# Side-chain edits to a nanobody designed against a BrnT family toxin

## The starting design

The target is a bacterial BrnT family toxin, and the binder is a 118-residue nanobody (VHH). All structures and binding outcomes here are computed predictions, not measurements.

Target sequence: MFPSEEFDWDAGNRNKNWDKHGVSDKEAEQVFTNIPLVTSKDVKHSTAEKRYKCLGQTQQGRLLFVSFTIRNNKIRVISARDQDKKERSMYGKEIKKTS

Starting nanobody: QVQLQESGGGLVQAGGSLRLSCAGSGRLSGLSPIAWFRQAPGKEREFVSSIRTSNDETVYRDSVKGRFTIARDNAANAVYLQMNSLKPEDTAVYYCAAYSLRELQNYWGQGTQVTVSS

Folding the sequences together gives this model.
Amino acid sequence: MFPSEEFDWDAGNRNKNWDKHGVSDKEAEQVFTNIPLVTSKDVKHSTAEKRYKCLGQTQQGRLLFVSFTIRNNKIRVISARDQDKKERSMYGKEIKKTS
Amino acid sequence: QVQLQESGGGLVQAGGSLRLSCAGSGRLSGLSPIAWFRQAPGKEREFVSSIRTSNDETVYRDSVKGRFTIARDNAANAVYLQMNSLKPEDTAVYYCAAYSLRELQNYWGQGTQVTVSS
């Protein structure tokens, strides 16, 4: 089953990242529309449901970390926050690659 | 795995038009976003336009809004960038890029040169 670019927002995750990290739901969504995305499986947190980590940016250039899962072929954002120093360094190196 | 191939670049006078094409080898289905970037000599690669393939939602860099149009053709397995009212500042190598959430992978084309003479 292939995930679409639709997002799974409900009362359980809507506005949560604004309240915690000052990241709007729209900003979190933008990460998935701005190439490049540096994405990996979150093996540590992938117990009953596969989780992923993503480094990317918003349309205005804000560098975000987003953790998410896929539910019913939709992206469900779990956490979205500003990248830390290590993440910014990693993201910068990865966007310089050609393939 | 997807390979992206750009075409349609060339030399054009200011005020002219070009249409760039980005074709995929066989697996463009499920890629989103698909985007155009450009890189002028001595400058960083910059975003131009993108399209989200689930709903055809488009985004444009401010400096190209109203002049450039991104569109896709699923039957042709291609994405296009129609560039109108071209300016010397649009001179760059244009790259097609795409992301696969399934493969957790970004894909980049080789680029096509666009040169706008004054």

Numbering is sequential along each chain, not by an antibody scheme. In the starting model, binder Pro33, Phe37, Ala97, Tyr99 and Trp108 gather around target Ile35, in a loop. The binder's CDR3 extends from there to the target's strand residues Thr39, Ser40 and Tyr52 and its N-terminal Phe2 and Pro3.

Each variant is made from, and compared with, the best design so far, called the reference.

## p.Leu101Trp and p.Gln105Glu

Both edits lie in CDR3. Leu101 packs against target Pro3, Phe68, Ile70 and Ile75, while Gln105 has no persistent target contact. Judged against the starting design, the pair confers improved predicted binding and becomes the reference.

Trp101 meets target Phe2, Phe32, Thr39 and Phe68, and Glu105 makes no lasting contact. Binder Asn106 gains a hydrogen bond to target Glu94, while Leu104 loses target Ser40 and Tyr52. The broad indole plausibly suits this aromatic patch, although the pair cannot apportion credit.

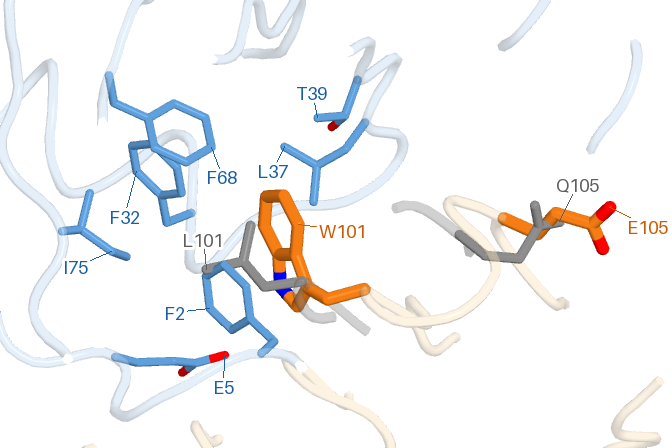
p.Leu101Trp and p.Gln105Glu with target Phe2, Phe32, Thr39 and Phe68; old side chains are gray, new ones orange and target residues blue. Dashes in these pictures mark polar contacts in a single prediction; the text follows the consensus of the predictions, so the two can differ.

## p.Tyr99Arg

Tyr99, in CDR3, rests on target Leu37 and hydrogen-bonds to Thr39. This variant yields a large loss in predicted affinity and is discarded.

No reliable binding pose emerges. Arginine can donate hydrogen bonds, but it probably substitutes poorly for a rigid ring against a nonpolar surface.

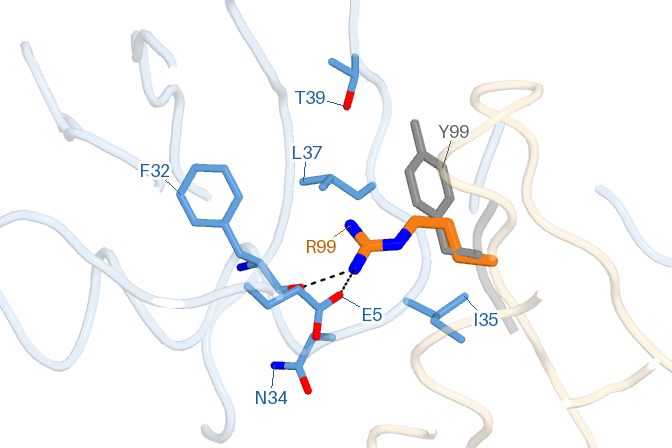
p.Tyr99Arg with target Ile35, Leu37 and Thr39.

## p.Trp101Val

Trp101 lies against target Phe2, Phe32, Thr39 and Phe68. By the model's reckoning, the valine variant is a much weaker binder than the reference, which stands.

The complex cannot be placed with confidence. Valine is hydrophobic but probably too short to span the patch.

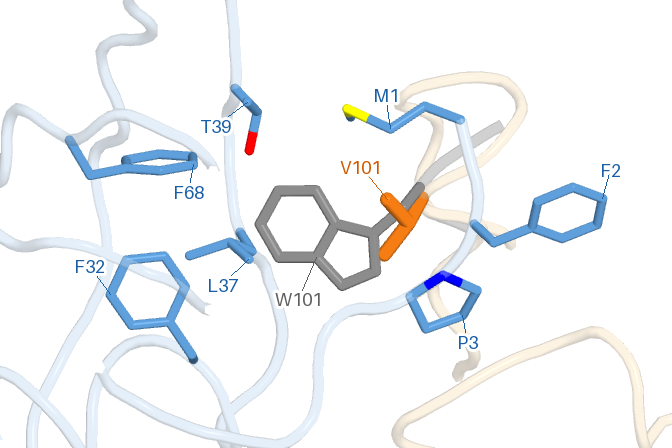
p.Trp101Val with target Phe2, Phe32, Thr39 and Phe68.

## p.Ala35Arg and p.Tyr99Arg

Binder Ala35, in CDR1, grazes target Ile35, and Tyr99 contacts target Leu37 and Thr39. Judged against the reference, the pair confers greatly diminished predicted binding and is dropped.

The pose is again unresolved. Because p.Tyr99Arg alone causes a large loss, the effect of Arg35 cannot be read.

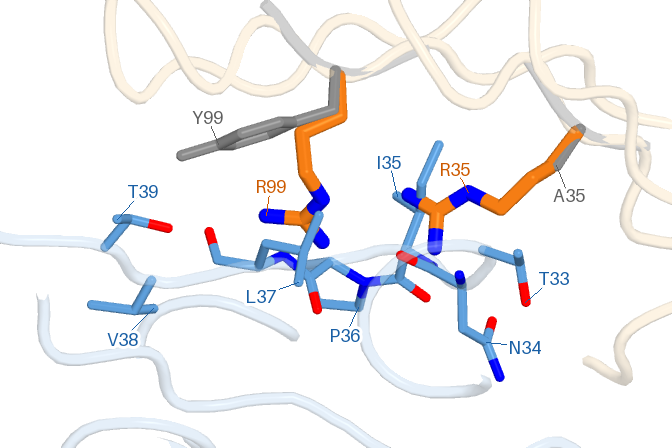
p.Ala35Arg and p.Tyr99Arg, laid onto the earlier design's pose, with target Ile35, Leu37 and Thr39.

## p.Trp101Phe

This edit puts a smaller aromatic ring where Trp101 meets target Phe2, Phe32, Thr39 and Phe68. The variant shows a loss in predicted affinity and is not kept.

Phe101 holds target Phe32 and Phe68 and touches Pro3, but gives up Phe2 and Thr39. Binder Arg52 also loses its salt bridge to target Glu5. The loss is milder than with valine, suggesting that phenylalanine supplies part of the coverage that tryptophan provides.

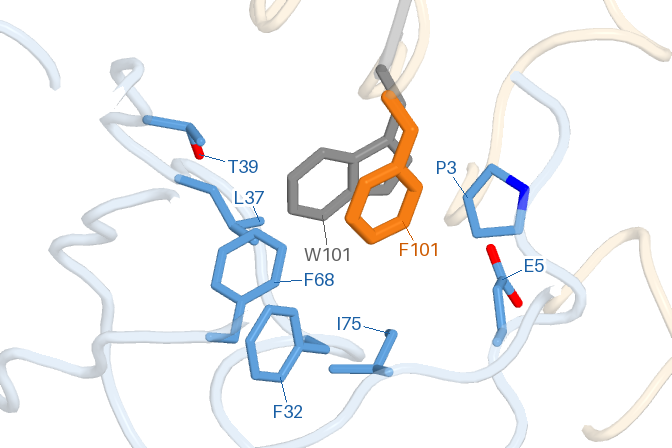
p.Trp101Phe with target Pro3, Phe32, Thr39 and Phe68.

## p.Pro33Thr and p.Asn106Tyr

Pro33, in CDR1, sits against target residues Phe32 through Ile35. Asn106, in CDR3, touches target Pro36 and hydrogen-bonds to Glu94 and the Leu37 backbone. By the model's reckoning, this variant binds far more weakly, so the reference is unchanged.

No dependable pose is found. Threonine lacks proline's backbone constraint, and tyrosine is unlikely to reproduce the short amide's hydrogen bonds; either edit could be responsible.

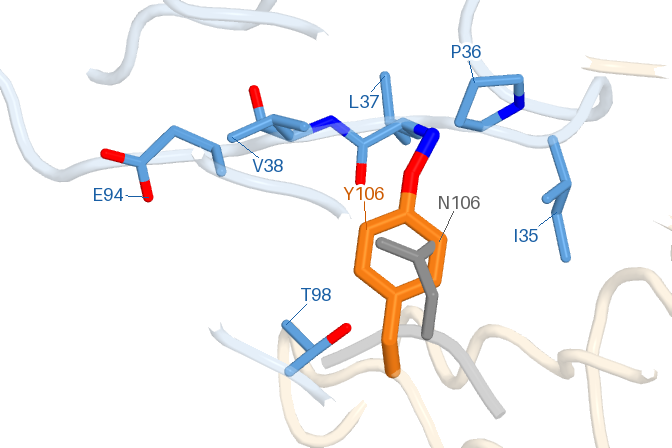
p.Asn106Tyr with target Pro36, Leu37 and Glu94.

## p.Leu104Phe

Leu104, in CDR3, touches only target Thr39. Judged against the reference, p.Leu104Phe confers improved predicted binding and is carried forward.

Phe104 keeps target Thr39 and reaches Ser40 and Tyr52, restoring contacts seen in the starting design. Binder Tyr99 also regains target Ile35. The larger, flat ring probably covers these strands better than leucine does.

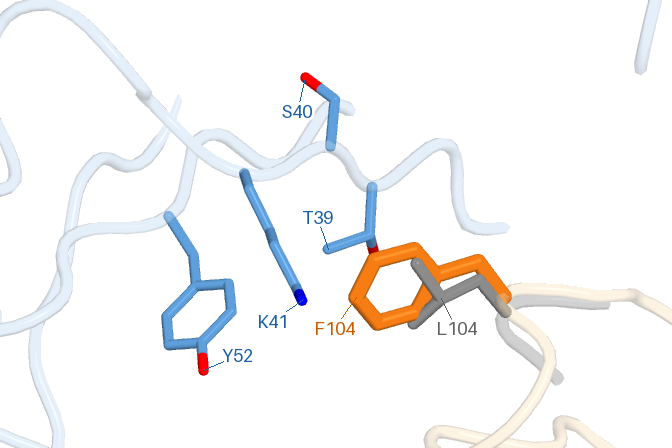
p.Leu104Phe with target Thr39, Ser40 and Tyr52.

## p.Pro33Glu

Binder Pro33 nestles against target Phe32, Thr33, Asn34 and Ile35. The glutamate variant gives a large loss in predicted affinity and is set aside.

Its placement on the target is uncertain. A flexible, charged side chain probably fits poorly where a compact nonpolar ring sits, and CDR1 may also lose its shape.

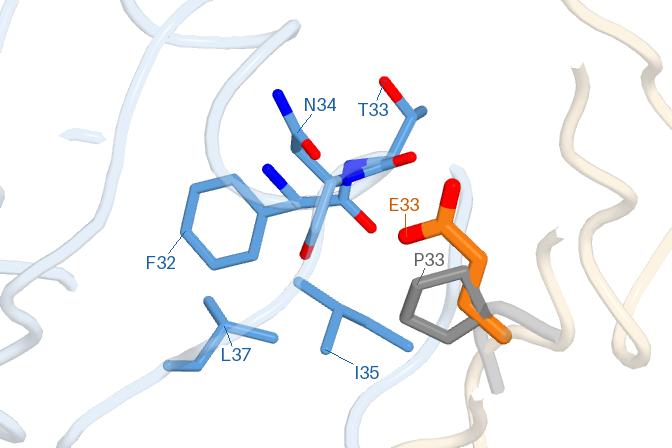
p.Pro33Glu, laid onto the earlier design's pose, with target Phe32, Thr33, Asn34 and Ile35.

## p.Ser32Asp

Ser32, in CDR1, hydrogen-bonds to target Glu5. By the model's reckoning, the aspartate variant is a stronger binder, and it becomes the reference.

Asp32 only brushes target Pro3. Binder Arg52 gives up its contacts with target Glu5, salt bridge included, and hydrogen-bonds to the Ser4 backbone, while binder Asn55 bonds to the Glu5 backbone. The benefit may come from this rearrangement, since Asp32's own contact does not explain it.

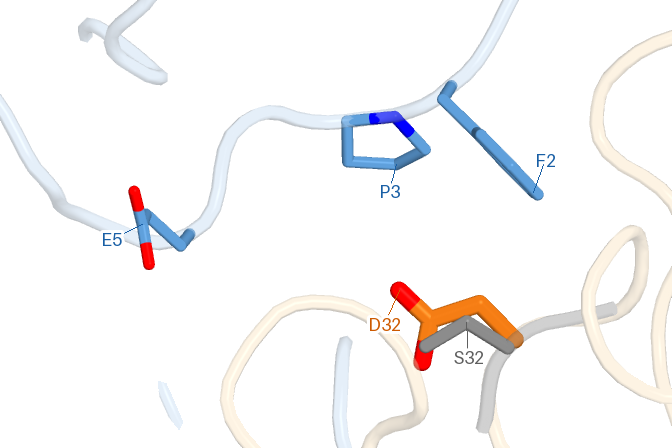
p.Ser32Asp with target Phe2, Pro3 and Glu5.

## p.Glu57Tyr

Glu57, in CDR2, makes marginal contact with target Thr33. Judged against the reference, p.Glu57Tyr confers essentially no change in predicted binding and is not adopted.

Tyr57 packs against target Thr33, while binder Tyr99 loses target Ile35. The changes may offset each other, or this peripheral contact may matter little.

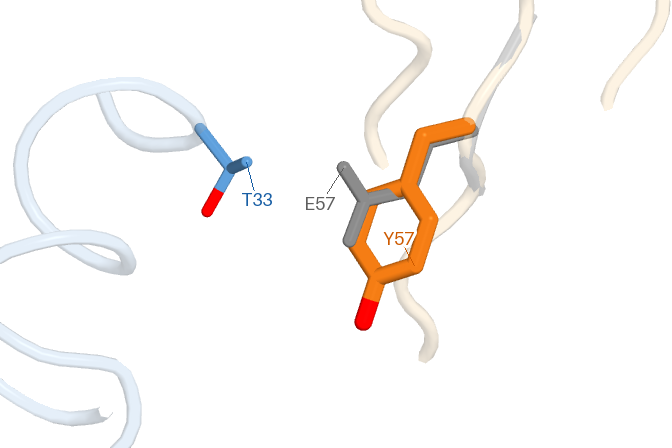
p.Glu57Tyr with target Thr33.

## p.Leu31Trp and p.Asp32Gln

In CDR1, Leu31 has no stable target contact and Asp32 skims target Pro3. The variant shows a loss in predicted affinity, and neither edit is kept.

Trp31 finds no partner, and Gln32 skims Pro3 much as aspartate does. Binder Pro33 gains target Asn34, while Tyr99 loses target Ile35. These small shifts do not explain the loss or assign it to either edit.

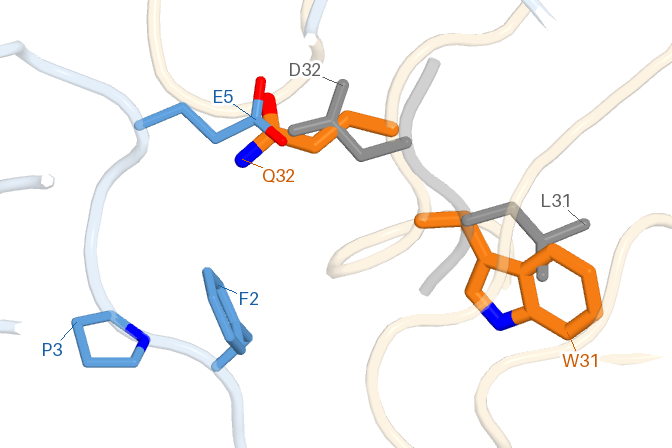
p.Leu31Trp and p.Asp32Gln with target Phe2, Pro3 and Glu5.

## p.Tyr99Ile

Tyr99 packs against target Ile35 and Leu37 and hydrogen-bonds to Thr39. By the model's reckoning, the isoleucine variant is a far weaker binder, and the reference stays.

No convincing pose results. With polar arginine and nonpolar isoleucine both unfavorable, the site probably needs tyrosine's combination of a flat ring and a hydrogen-bonding tip.

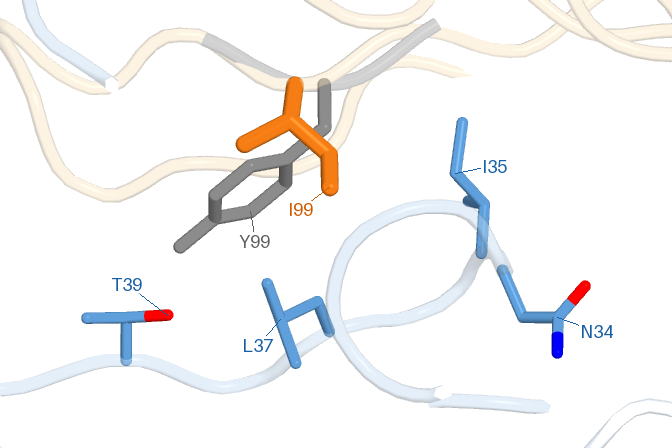
p.Tyr99Ile with target Ile35, Leu37 and Thr39.

## p.Leu31Asp and p.Arg52Ser

Leu31 makes no sustained target contact, whereas Arg52, in CDR2, touches target Thr33 and hydrogen-bonds to the Ser4 backbone. Judged against the reference, the pair confers sharply diminished predicted binding and is discarded.

The model settles on no clear pose. Serine probably cannot reach both of arginine's partners, but a new charge at position 31 could also disturb CDR1, and neither edit is tested alone.

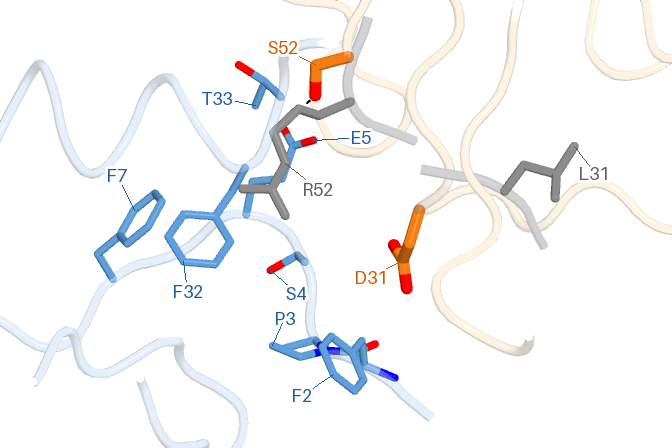
p.Leu31Asp and p.Arg52Ser with target Ser4, Glu5 and Thr33.

## p.Phe104Leu

This edit restores the original leucine where Phe104 covers target Thr39, Ser40 and Tyr52. The variant yields a loss in predicted affinity, so phenylalanine stays.

Leu104 retains only target Thr39. Binder Asp32 settles against target Pro3, but binder Phe47, Val59 and Tyr99 lose target Gln59, Thr33 and Ile35, respectively. The ring seems to help seat the wider interface as well as making its own contacts.

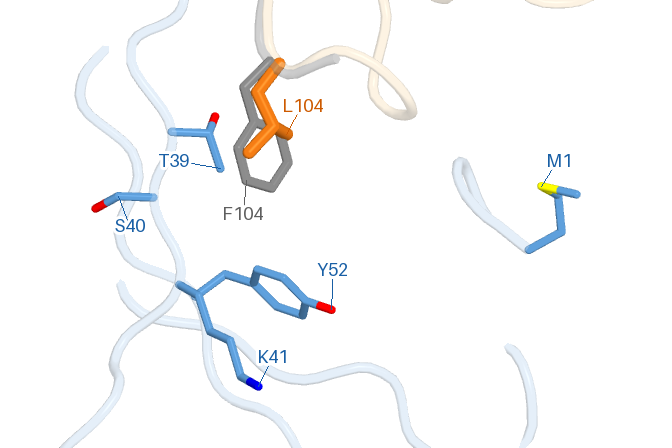
p.Phe104Leu with target Thr39, Ser40 and Tyr52.

## p.Ser29Leu

Ser29, in CDR1, has no lasting contact with the target. By the model's reckoning, the leucine variant is about as good a binder as the reference, which is retained.

Leu29 also stays clear of the target, so its added hydrophobic surface presumably has nothing to bury against.

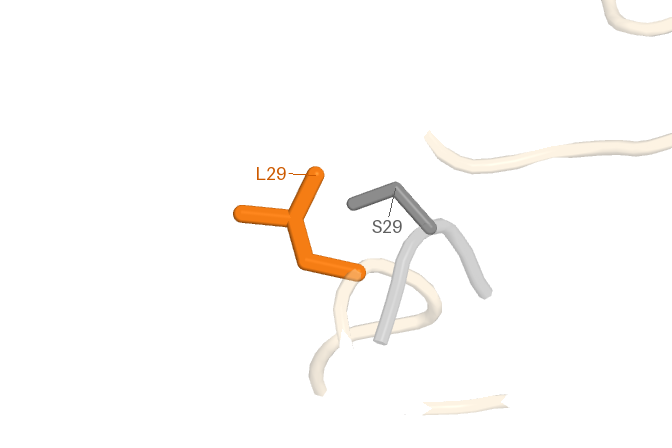
p.Ser29Leu, with no target residue close enough to be drawn.

## p.Asp32Thr

Binder Asp32 lightly touches target Pro3. Judged against the reference, p.Asp32Thr confers diminished predicted binding and is dropped.

Thr32 packs more firmly against target Pro3, but binder Arg52 shifts its hydrogen bond from the backbone of target Ser4 to that of Glu5, and binder Phe47 loses target Asn34. As in the comparison with serine, aspartate accompanies the Arg52 bond to Ser4, which may matter more than local packing.

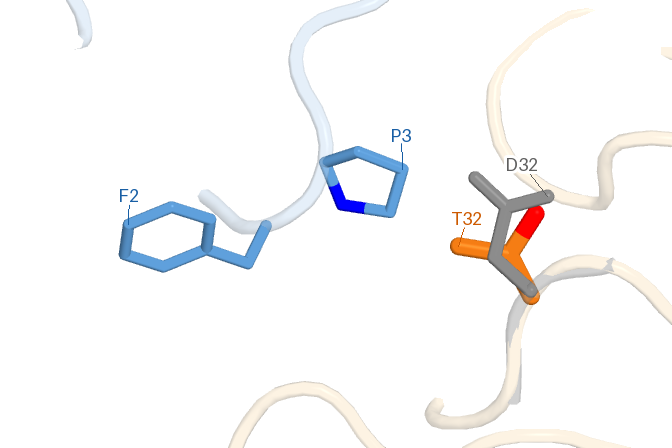
p.Asp32Thr with target Phe2 and Pro3.

## p.Tyr99Val and p.Trp101Met

Tyr99 engages target Ile35, Leu37 and Thr39, and Trp101 now spans target Phe2, Pro3, Phe32, Leu37, Thr39 and Phe68. The variant gives a large loss in predicted affinity and is not carried forward.

No pose is predicted with confidence. Removing both rings probably hollows out the center of the interface, although the share due to each edit is unknown.

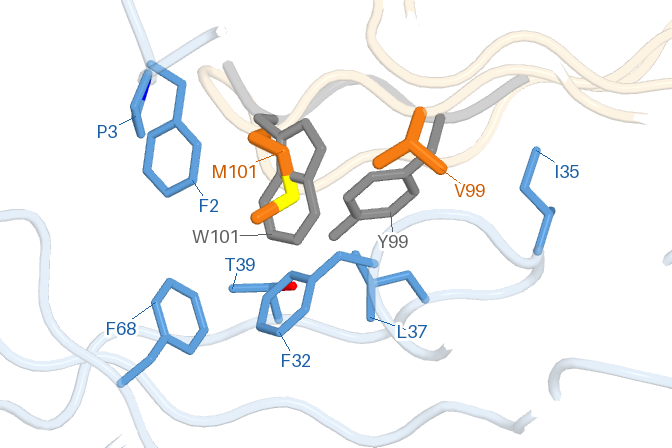
p.Tyr99Val and p.Trp101Met with target Phe2, Phe32, Ile35, Leu37, Thr39 and Phe68.

## p.Trp101Leu

This edit returns the starting leucine to the patch that Trp101 covers, from target Phe2 to Phe68. By the model's reckoning, the variant is a much weaker binder, and the reference stands.

Leu101 touches only target Pro3. Binder Phe47 loses target Asn34 and Gln59, and Asn55 loses its bond to the target Glu5 backbone. Because Glu105 remains, this result isolates tryptophan's value in this background and suggests that it drives the first variant's gain.

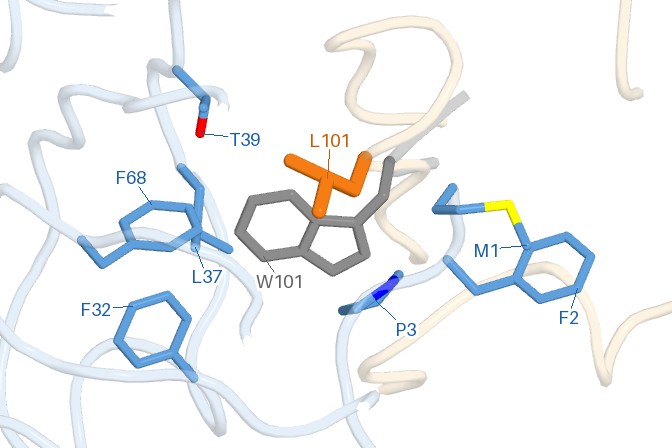
p.Trp101Leu with target Phe2, Pro3, Phe32 and Phe68.

## The final design

The best design overall carries p.Ser32Asp, p.Leu101Trp, p.Leu104Phe and p.Gln105Glu, the last never tested alone. It is predicted to bind far better than the starting design, with a confidently modelled interface.

Final nanobody: QVQLQESGGGLVQAGGSLRLSCAGSGRLSGLDPIAWFRQAPGKEREFVSSIRTSNDETVYRDSVKGRFTIARDNAANAVYLQMNSLKPEDTAVYYCAAYSWREFENYWGQGTQVTVSS

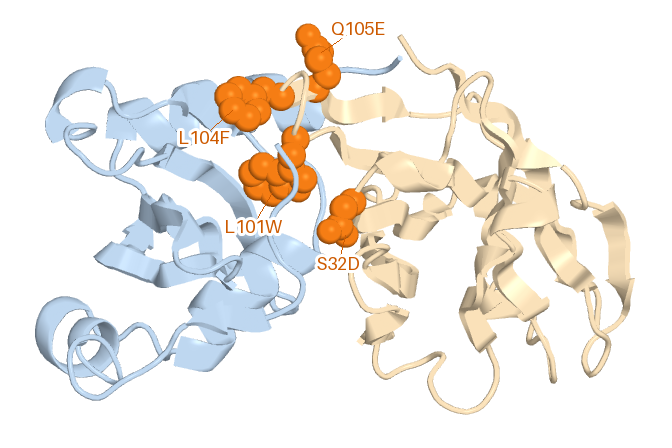
The whole final complex, with the target pale blue, the binder pale orange and side chains that differ from the start as orange spheres.

## What this target wants from a binder

The predictions favor an aromatic CDR3. Position 101 prefers tryptophan, broad enough to cover the patch around target Phe2, Phe32 and Phe68; phenylalanine fares worse, and leucine and valine far worse. Position 99 prefers tyrosine, with its ring against target Ile35 and Leu37 and a hydrogen bond to Thr39. Position 104 prefers phenylalanine to leucine, reaching target Ser40 and Tyr52.

Around this core, the predictions favor compact Pro33 beside target Ile35 and aspartate at binder position 32, which may act through the hydrogen bonds of CDR2 to the target's N-terminal backbone. Binder Arg52 and Asn106 also appear worth keeping for their hydrogen bonds, although each is replaced only alongside another edit. Binder Phe37, Ala97 and Trp108 complete the packing around target Ile35 but are untested.

The predictions disfavor smaller or nonaromatic side chains at binder positions 99, 101 and 104, and long charged ones at 33 or 99. Added bulk at peripheral positions 29 and 57 brings no predicted gain, and an extra contact does not by itself make a better design.